The target is the preprotein translocase subunit SecB from Eubacteriales.

Target sequence: MKLDKKHYHSIQLKKIQLISLKSTYNESNEGLEGNVPLSISLKNAGEVTDRNKGVCYLQVNIGSENKESELFNVEIVYKGFCESSVDISEKDLKFYLEVQSIPMLWAYARESINNIIVKMGLPPIILPAVNINEIIGEIIREDKMKED

Starting minibinder: MKRPIIITIEYPVEVDGEKLIKERIYVIEYDEGESGNGTIEDILFSPRDFIDENGNKVYPTKIKIKYLWNLKR

Computed backbone of the complex, before any changes:
């Protein structure tokens, strides 16, 4: 059997764990209404932990870049536990964990965030429908990965 | 009126033996109440191939989405 794309179908998400949840509602800004700028940030990571086993992480932050006018902030971290039923190299498993962390964990994070937002007295956040064909371009930014 | 959604995707590349960060930026317009042909999740879950200058596939490490949320209470 070939060990390319078919290999990835043997990897299963076995367990999901909420690692961290931090939320704040800023009462001083509760007069905001209408067009509120939102920023949603997703950071992902993957780690091989044993033969054919690994974990993935998704951190989601939602709030505003301008903290002085921020109405709310939520940070949530989910961990997924993955296992391959066939032998897979550490390199290939790590790549899978890094690529699939977002689609595997996003729905759980979104549900949790919206549950919290409703408890703050706010409507749930539903991302708008878009026209995918309106893509503008790319920019290359040179940052060294070793910088703090 | 139409409003922009800005999506920034960071991914690692290797240039001349150095590991750098490349940013891909999408600016997508939407109109509240209008139908679209897809969702932002379509971008998140089926990303375009991210390829370094040597033709190797790489993976995103960070995604940021900015838009104007129409908050009605």
């Amino acid at each position: 059997m070939k060990l390319d794309k078919k290999h990835y179908h043997s990897i299963q998400l076995k367990k999901i764990q909420l690692i961290s949840l931090k939320s704040t509602y800023n009462e001083s800004n509760e007069g905001l209404e209408g067009n509120v700028p939102l920023s949603i940030s997703l950071k992902n990571a993957g780690e091989v932990t044993d033969r054919n086993k690994g974990v993935c992480y998704l951190q989601v932050n939602i709030g505003s870049e301008n903290k002085e006018s921020e109405l709310f902030n939520v940070e949530i971290v989910y961990k997924g536990f993955c296992e391959s039923s066939v032998d897979i190299s550490e390199k290939d498993l790590k790549f899978y964990l890094e690529v699939q962390s977002i689609p595997m964990l996003w729905a759980y994070a979104r549900e949790s965030i919206n549950n919290i937002i409703v408890k703050m007295g706010l409507p749930p956040i539903i991302l708008p429908a878009v026209n995918i064909n309106e893509i503008i371009g790319e920019i290359i930014r040179e940052d060294k990965m070793k910088e703090d | 009126m139409k409003r922009p959604i800005i999506i920034t995707i960071e991914y690692p590349v290797e240039v001349d033996g150095e590991k750098l960060i490349k940013e891909r930026i999408y600016v997508i317009e939407y109109d509240e109440g209008e139908s679209g042909n897809g969702t932002i999740e379509d971008i998140l879950f089926s990303p375009r191939d991210f390829i370094d200058e040597n033709g190797n596939k790489v993976y995103p490490t960070k995604i940021k989405i900015k838009y104007l949320w129409n908050l009605k209470r």

All structures and binding effects here are computed predictions that only experiments could confirm.

The first variant changed binder Thr61 to Leu and Tyr67 to Phe. Thr61 made a backbone hydrogen bond with target Asn44, while Tyr67 made one with target Leu38 and packed against Leu38, Leu127 and Pro128. Computed binding held level, so the starting design stayed. Leu61 lost its bond, but Phe67 kept its own and still lay among hydrophobic residues, suggesting that the hydroxyl was dispensable.

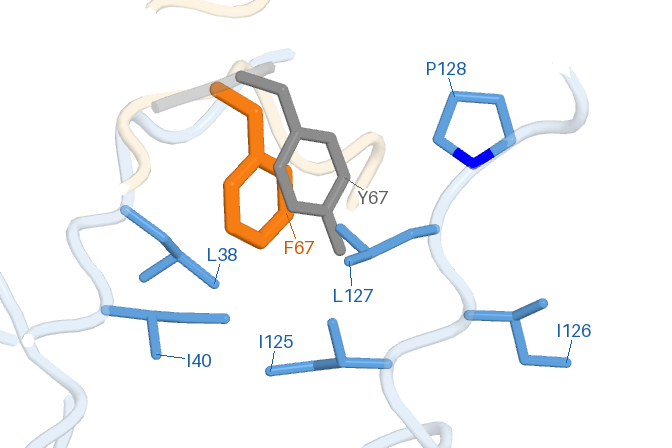
Tyr67 to Phe near target Leu38, Ile40 and Ile125 to Pro128, with the old side chain gray, the new one orange and the target blue. Throughout, dashed lines are the polar contacts of just the one model drawn; the discussion ignores those that don't recur across predictions.

Next came Gly36 to Met, in a binder loop grazing target Ala129 to Asn131, and Ile40 to Pro, at a helix position resting on target Leu127. Computed binding went down. Met36 reached target Pro128 and Pro40 met Trp106, but the pose shifted and binder Asn37 lost its backbone bond to target Val130. Either swap may have distorted this stretch.

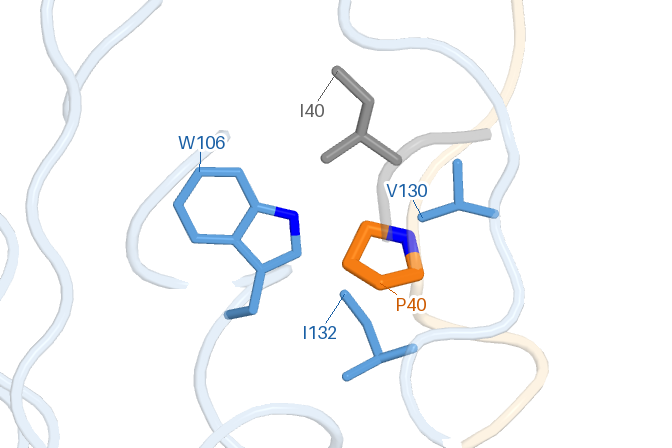
Ile40 to Pro near target Trp106, Val130 and Ile132.

Binder Asp49 to Phe, in the helix, was paired with Lys57 to Pro, in a loop. Neither old residue had a steady target contact. Computed binding went up, making this the best design so far. Phe49 packed against target Ile135, plausibly a better partner for a ring than for a carboxylate. Pro57 made no steady contact but may have stiffened its loop.

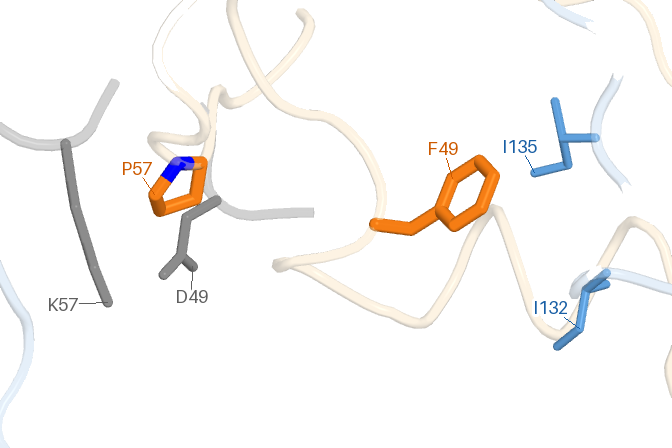
Asp49 to Phe and Lys57 to Pro, with target Ile132 and Ile135.

Another variant returned binder Phe49 to Asp, removing the ring from target Ile135, and changed Thr61, backbone-bonded to target Asn44, to Lys. Computed binding fell. Lys61 kept that bond and added a salt bridge to target Glu98, but Asp49 had no steady partner and the pose shifted. This supported a role for Phe49 without isolating it.

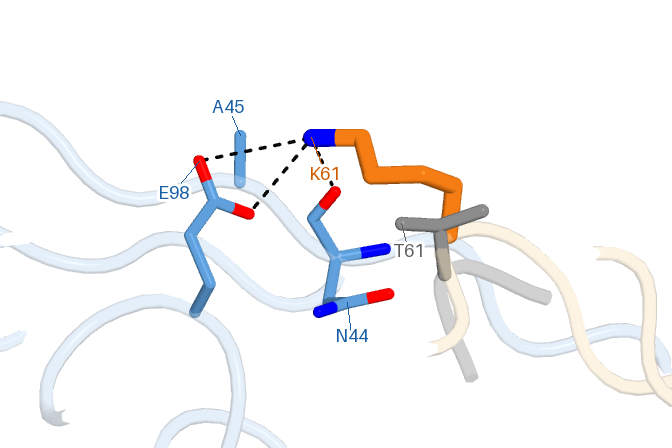
Thr61 to Lys near target Asn44, Ala45 and Glu98.

Binder Glu53, salt-bridged to target Arg141, was changed to Leu, and Leu68, lying against target Asn35 and Pro37, to Trp. The pair lowered computed binding. Leu53 traded the bridge for packing on target Ile140. Trp68 added target Val36, but neighboring binder Trp69 lost it, so the extra bulk may simply have displaced useful packing.

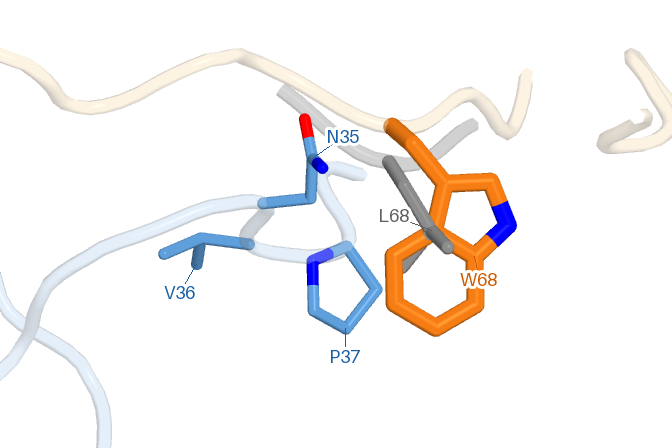
Leu68 to Trp beside target Asn35, Val36 and Pro37.

In the binder's second strand, Leu20 to Asp came with Ile21 to Tyr. Leu20 had touched target Met145, and Ile21 had touched Lys146 and made a backbone bond to Lys144. Computed binding hardly moved, and neither swap was kept. Both new residues lacked steady contacts, suggesting that this grip on the target's tail contributed little.

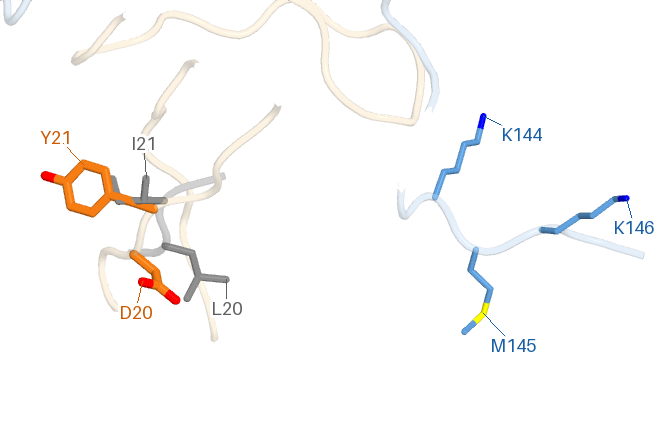
Leu20 to Asp and Ile21 to Tyr near target Lys144, Met145 and Lys146.

The next variant changed binder Leu20, on target Met145, to Lys, and binder Leu71, packed against target Val36, Leu122 and Pro123, to Glu. Computed binding went down. Lys20 only brushed target Asp143, while Glu71 kept the backbone bond to target Gly34 but lost Pro123. Since position 20 had tolerated a charge, the carboxylate in a hydrophobic patch was the likelier cause.

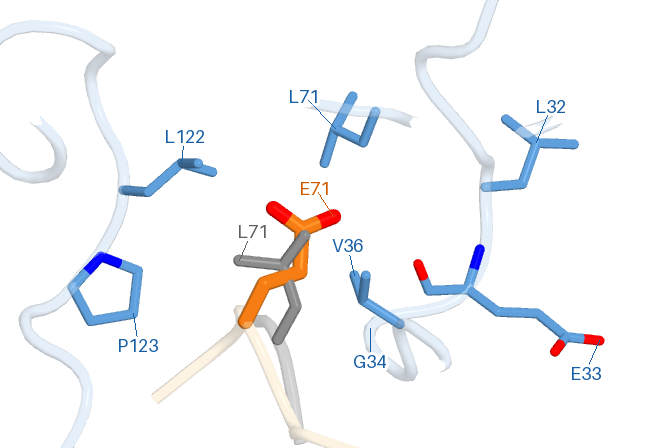
Leu71 to Glu near target Gly34, Val36, Leu122 and Pro123.

Binder Lys22 to Asn and Ile25 to Val followed. Lys22 had skimmed target Glu142 and Asp143, and Ile25 had packed on Ile140. With computed binding unchanged, the best design so far stood. Asn22 made no steady contact and the shorter Val25 hardly reached Ile140, again implying that this part of the strand carried little load.

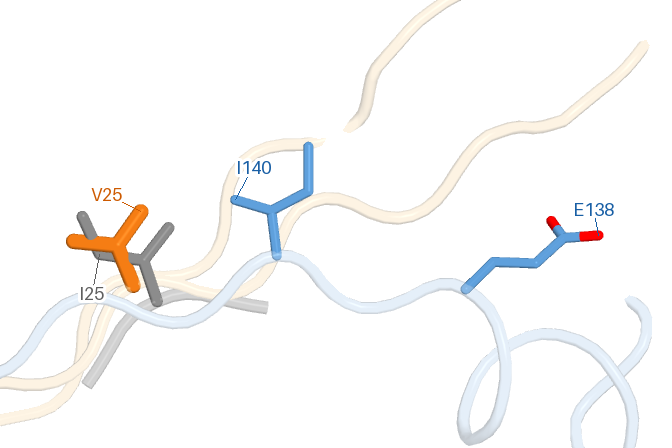
Ile25 to Val near target Glu138 and Ile140.

Binder Ile21, against target Lys144 and Lys146, then went to Thr, and Tyr67, on target Leu38, Leu127 and Pro128, to Ile. Computed binding stayed about the same, and the swaps were dropped. Thr21 only grazed the tail, and Ile67 retained just the backbone bond to Leu38. Strand pairing may have mattered more here than the ring.

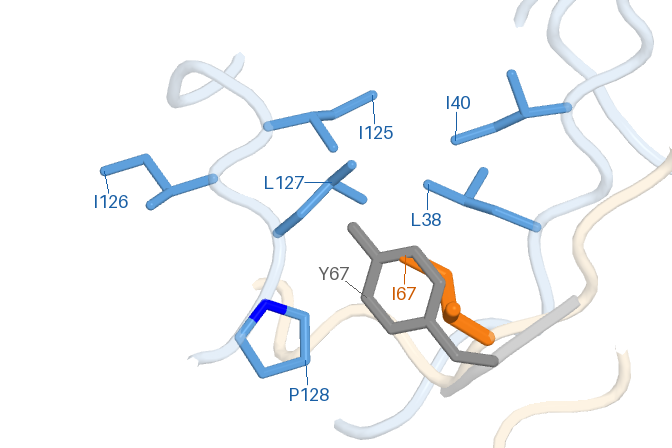
Tyr67 to Ile near target Leu38, Ile40, Leu127 and Pro128.

Binder Glu41 to Lys was combined with Tyr67 to Phe. Glu41 hydrogen-bonded to target Trp106 and formed a salt bridge with Arg110, while Tyr67 lay on target Leu38, Leu127 and Pro128. Computed binding dropped. Lys41 still touched Arg110 but lost the bridge and the Trp106 bond, and the pose shifted. Phe67 packed as it had when tolerated earlier, pointing to the positive charge beside Arg110.

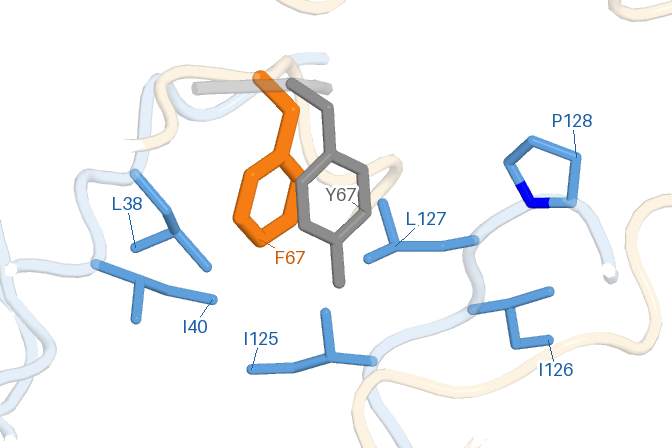
Tyr67 to Phe near target Leu38, Ile40, Ile125 and Leu127.

In the binder's first strand, Arg3 was swapped to Ser and Ile5 to Lys. Arg3 had hydrogen-bonded to target Asn35, and Ile5 had packed on Pro128. Computed binding went down sharply. The complex could not be placed reliably, so no new contacts could be read. Losing these anchors, or disturbing the binder's fold with a charge at position 5, might have been responsible.

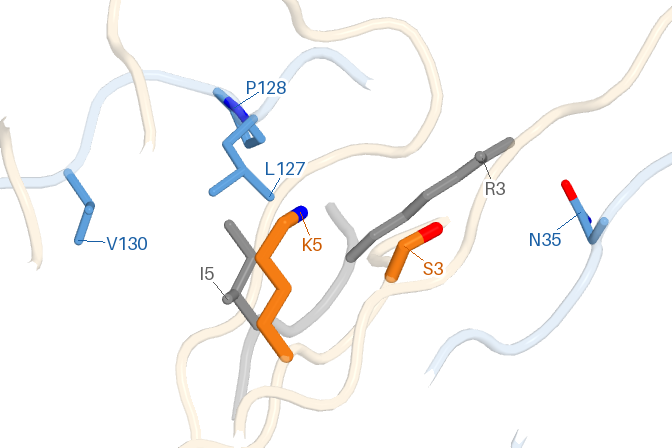
Arg3 to Ser and Ile5 to Lys, with target Asn35, Leu127, Pro128 and Val130.

Binder Lys22, at the fringe of target Glu142 and Asp143, was changed to Phe, and Ile65, backbone-paired with target Ile40, to Val. Computed binding declined. Val65 kept its pairing and Phe22 reached target Ile140, but binder Phe49 lost Ile135 and Tyr59 lost Val99. The cost may have come from those indirect losses.

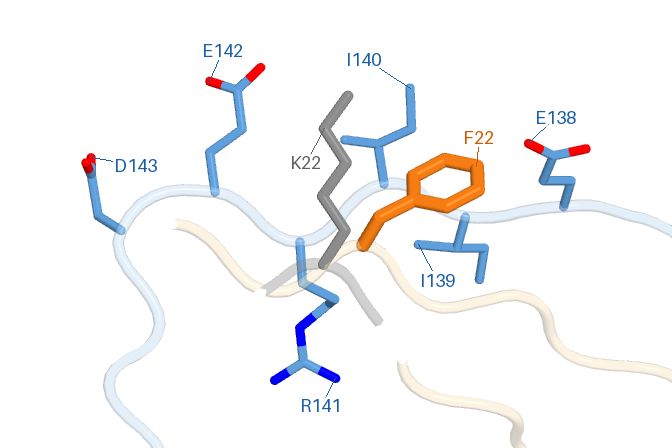
Lys22 to Phe beside target Glu138 to Asp143.

Binder Ile51 to Lys, at a loop position with no steady contact, accompanied Lys62 to Glu, in the third strand against target Lys43. Computed binding rose, and both swaps were carried forward. Lys51 still lacked a steady partner, and Glu62 still packed on Lys43. No salt bridge appeared there, but replacing a like charge beside that lysine plausibly helped.

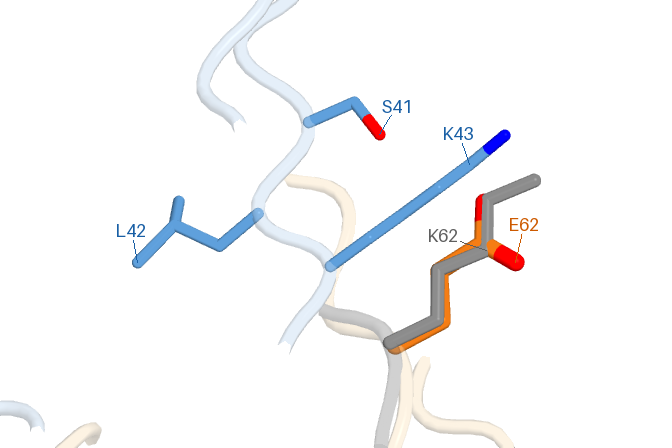
Lys62 to Glu beside target Ser41, Leu42 and Lys43.

Two binder prolines without steady contacts were then replaced: Pro4 to Glu in the first strand and Pro47 to Leu in the helix. Computed binding went up, giving a new best design so far. Glu4 stayed out of contact, while Leu47 packed on target Ile102. The pose shifted, bringing binder Glu41 against target Leu127 and Asp42 against Ile132. Added hydrophobic packing or a more regular backbone could have explained the gain.

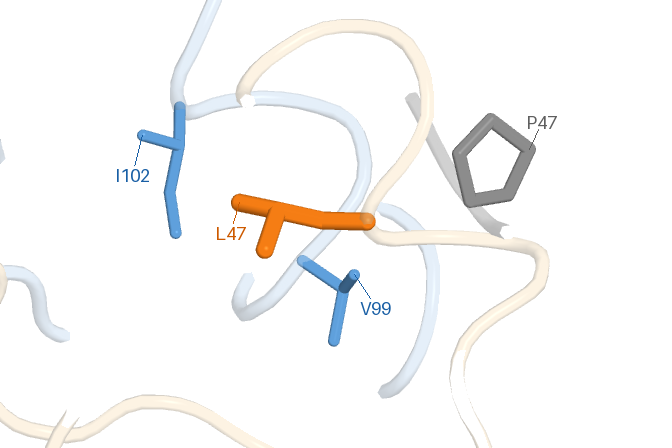
Pro47 to Leu near target Val99 and Ile102.

The following variant changed binder Glu41, bonded to target Trp106 and Arg110, to Arg, and Leu47, on target Ile102, to Asn. Computed binding fell steeply. Arg41 had no steady contact, and Asn47 left Ile102 for target Leu3. A positive charge at 41 again coincided with a loss, though the polar residue at 47 may have shared the blame.

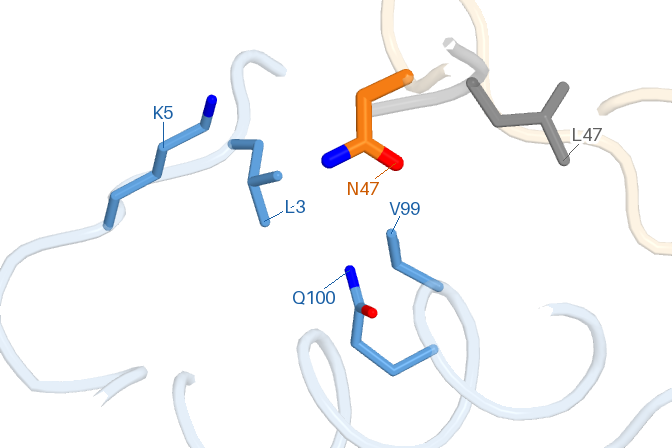
Leu47 to Asn near target Leu3, Lys5, Val99 and Gln100.

Binder Phe49, by then on target Ile140, went to Ser, and Glu62, which hydrogen-bonded to target Ser41 and touched Lys43, reverted to Lys. Computed binding went down. Ser49 still touched Ile140 but offered far less hydrophobic surface, while Lys62 lost the Ser41 bond and restored the like-charge pairing. Either could have caused the drop.

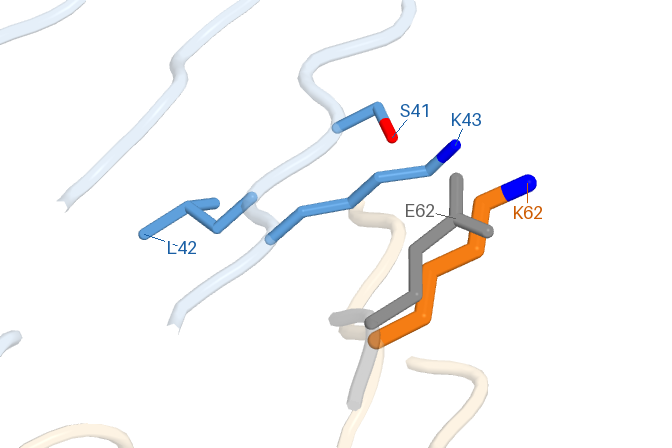
Glu62 to Lys beside target Ser41, Leu42 and Lys43.

Binder Asp42 to Glu was tried with Lys51 to Ile. Asp42 touched target Ile132, and in the current pose Lys51 made a backbone bond to target Asp143 and a salt bridge with Glu147. Computed binding dropped by a wide margin. Glu42 still touched Ile132, but Ile51 lost all steady contact. The lost charge pair seemed the likelier cause, although binder Leu44 also came off target Trp106.

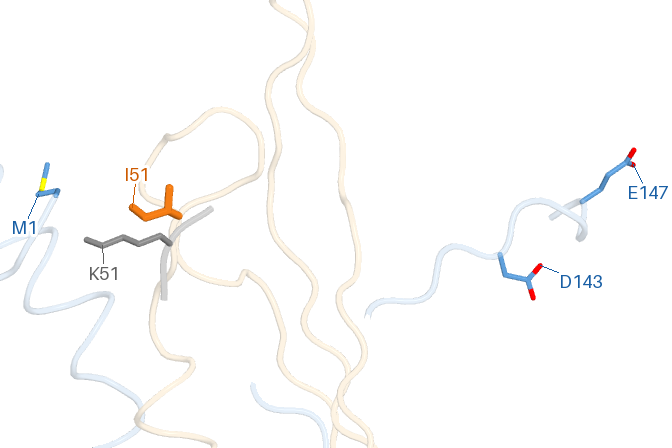
Lys51 to Ile, with target Met1, Asp143 and Glu147.

The best design overall carried Pro4 to Glu, Pro47 to Leu, Asp49 to Phe, Ile51 to Lys, Lys57 to Pro and Lys62 to Glu. Its computed binding was far above that of the start, and its interface was confidently predicted.

Final minibinder: MKREIIITIEYPVEVDGEKLIKERIYVIEYDEGESGNGTIEDILFSLRFFKDENGNPVYPTEIKIKYLWNLKR

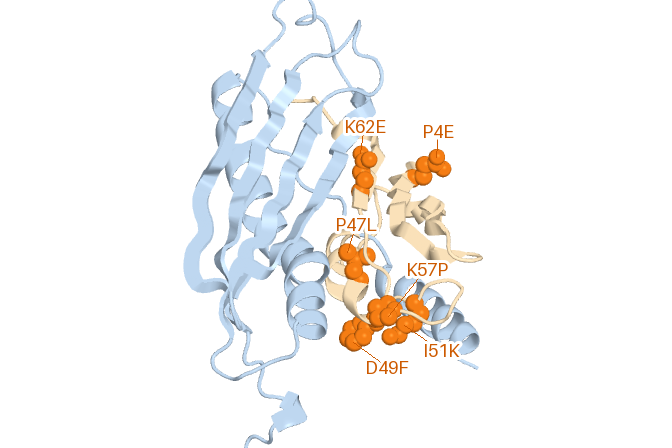
The final complex, with the target pale blue, the binder pale orange and side chains that differ from the start as orange spheres.

The predictions favored a binder that paired its third strand with target Val36 to Leu42 and bonded its Asn37 loop to target Val130. They also favored hydrophobic side chains at binder Leu47 on target Ile102, Phe49 on Ile140, and Trp69 and Leu71 around Pro123. Complementary charges belonged at binder Glu41 by target Trp106 and Arg110, Lys51 by Glu147, and Glu62 by Lys43. Binder positions 20, 21, 25 and 67 appeared more forgiving.

Because swaps came in pairs, these assignments remained inferences. The predictions argued against a positive charge at binder position 41 or 62, polar residues at 47, 49 or 71, and the changes tried at Gly36 and Ile40. Above all, they favored keeping binder Arg3 and Ile5, whose joint replacement left no reliable complex.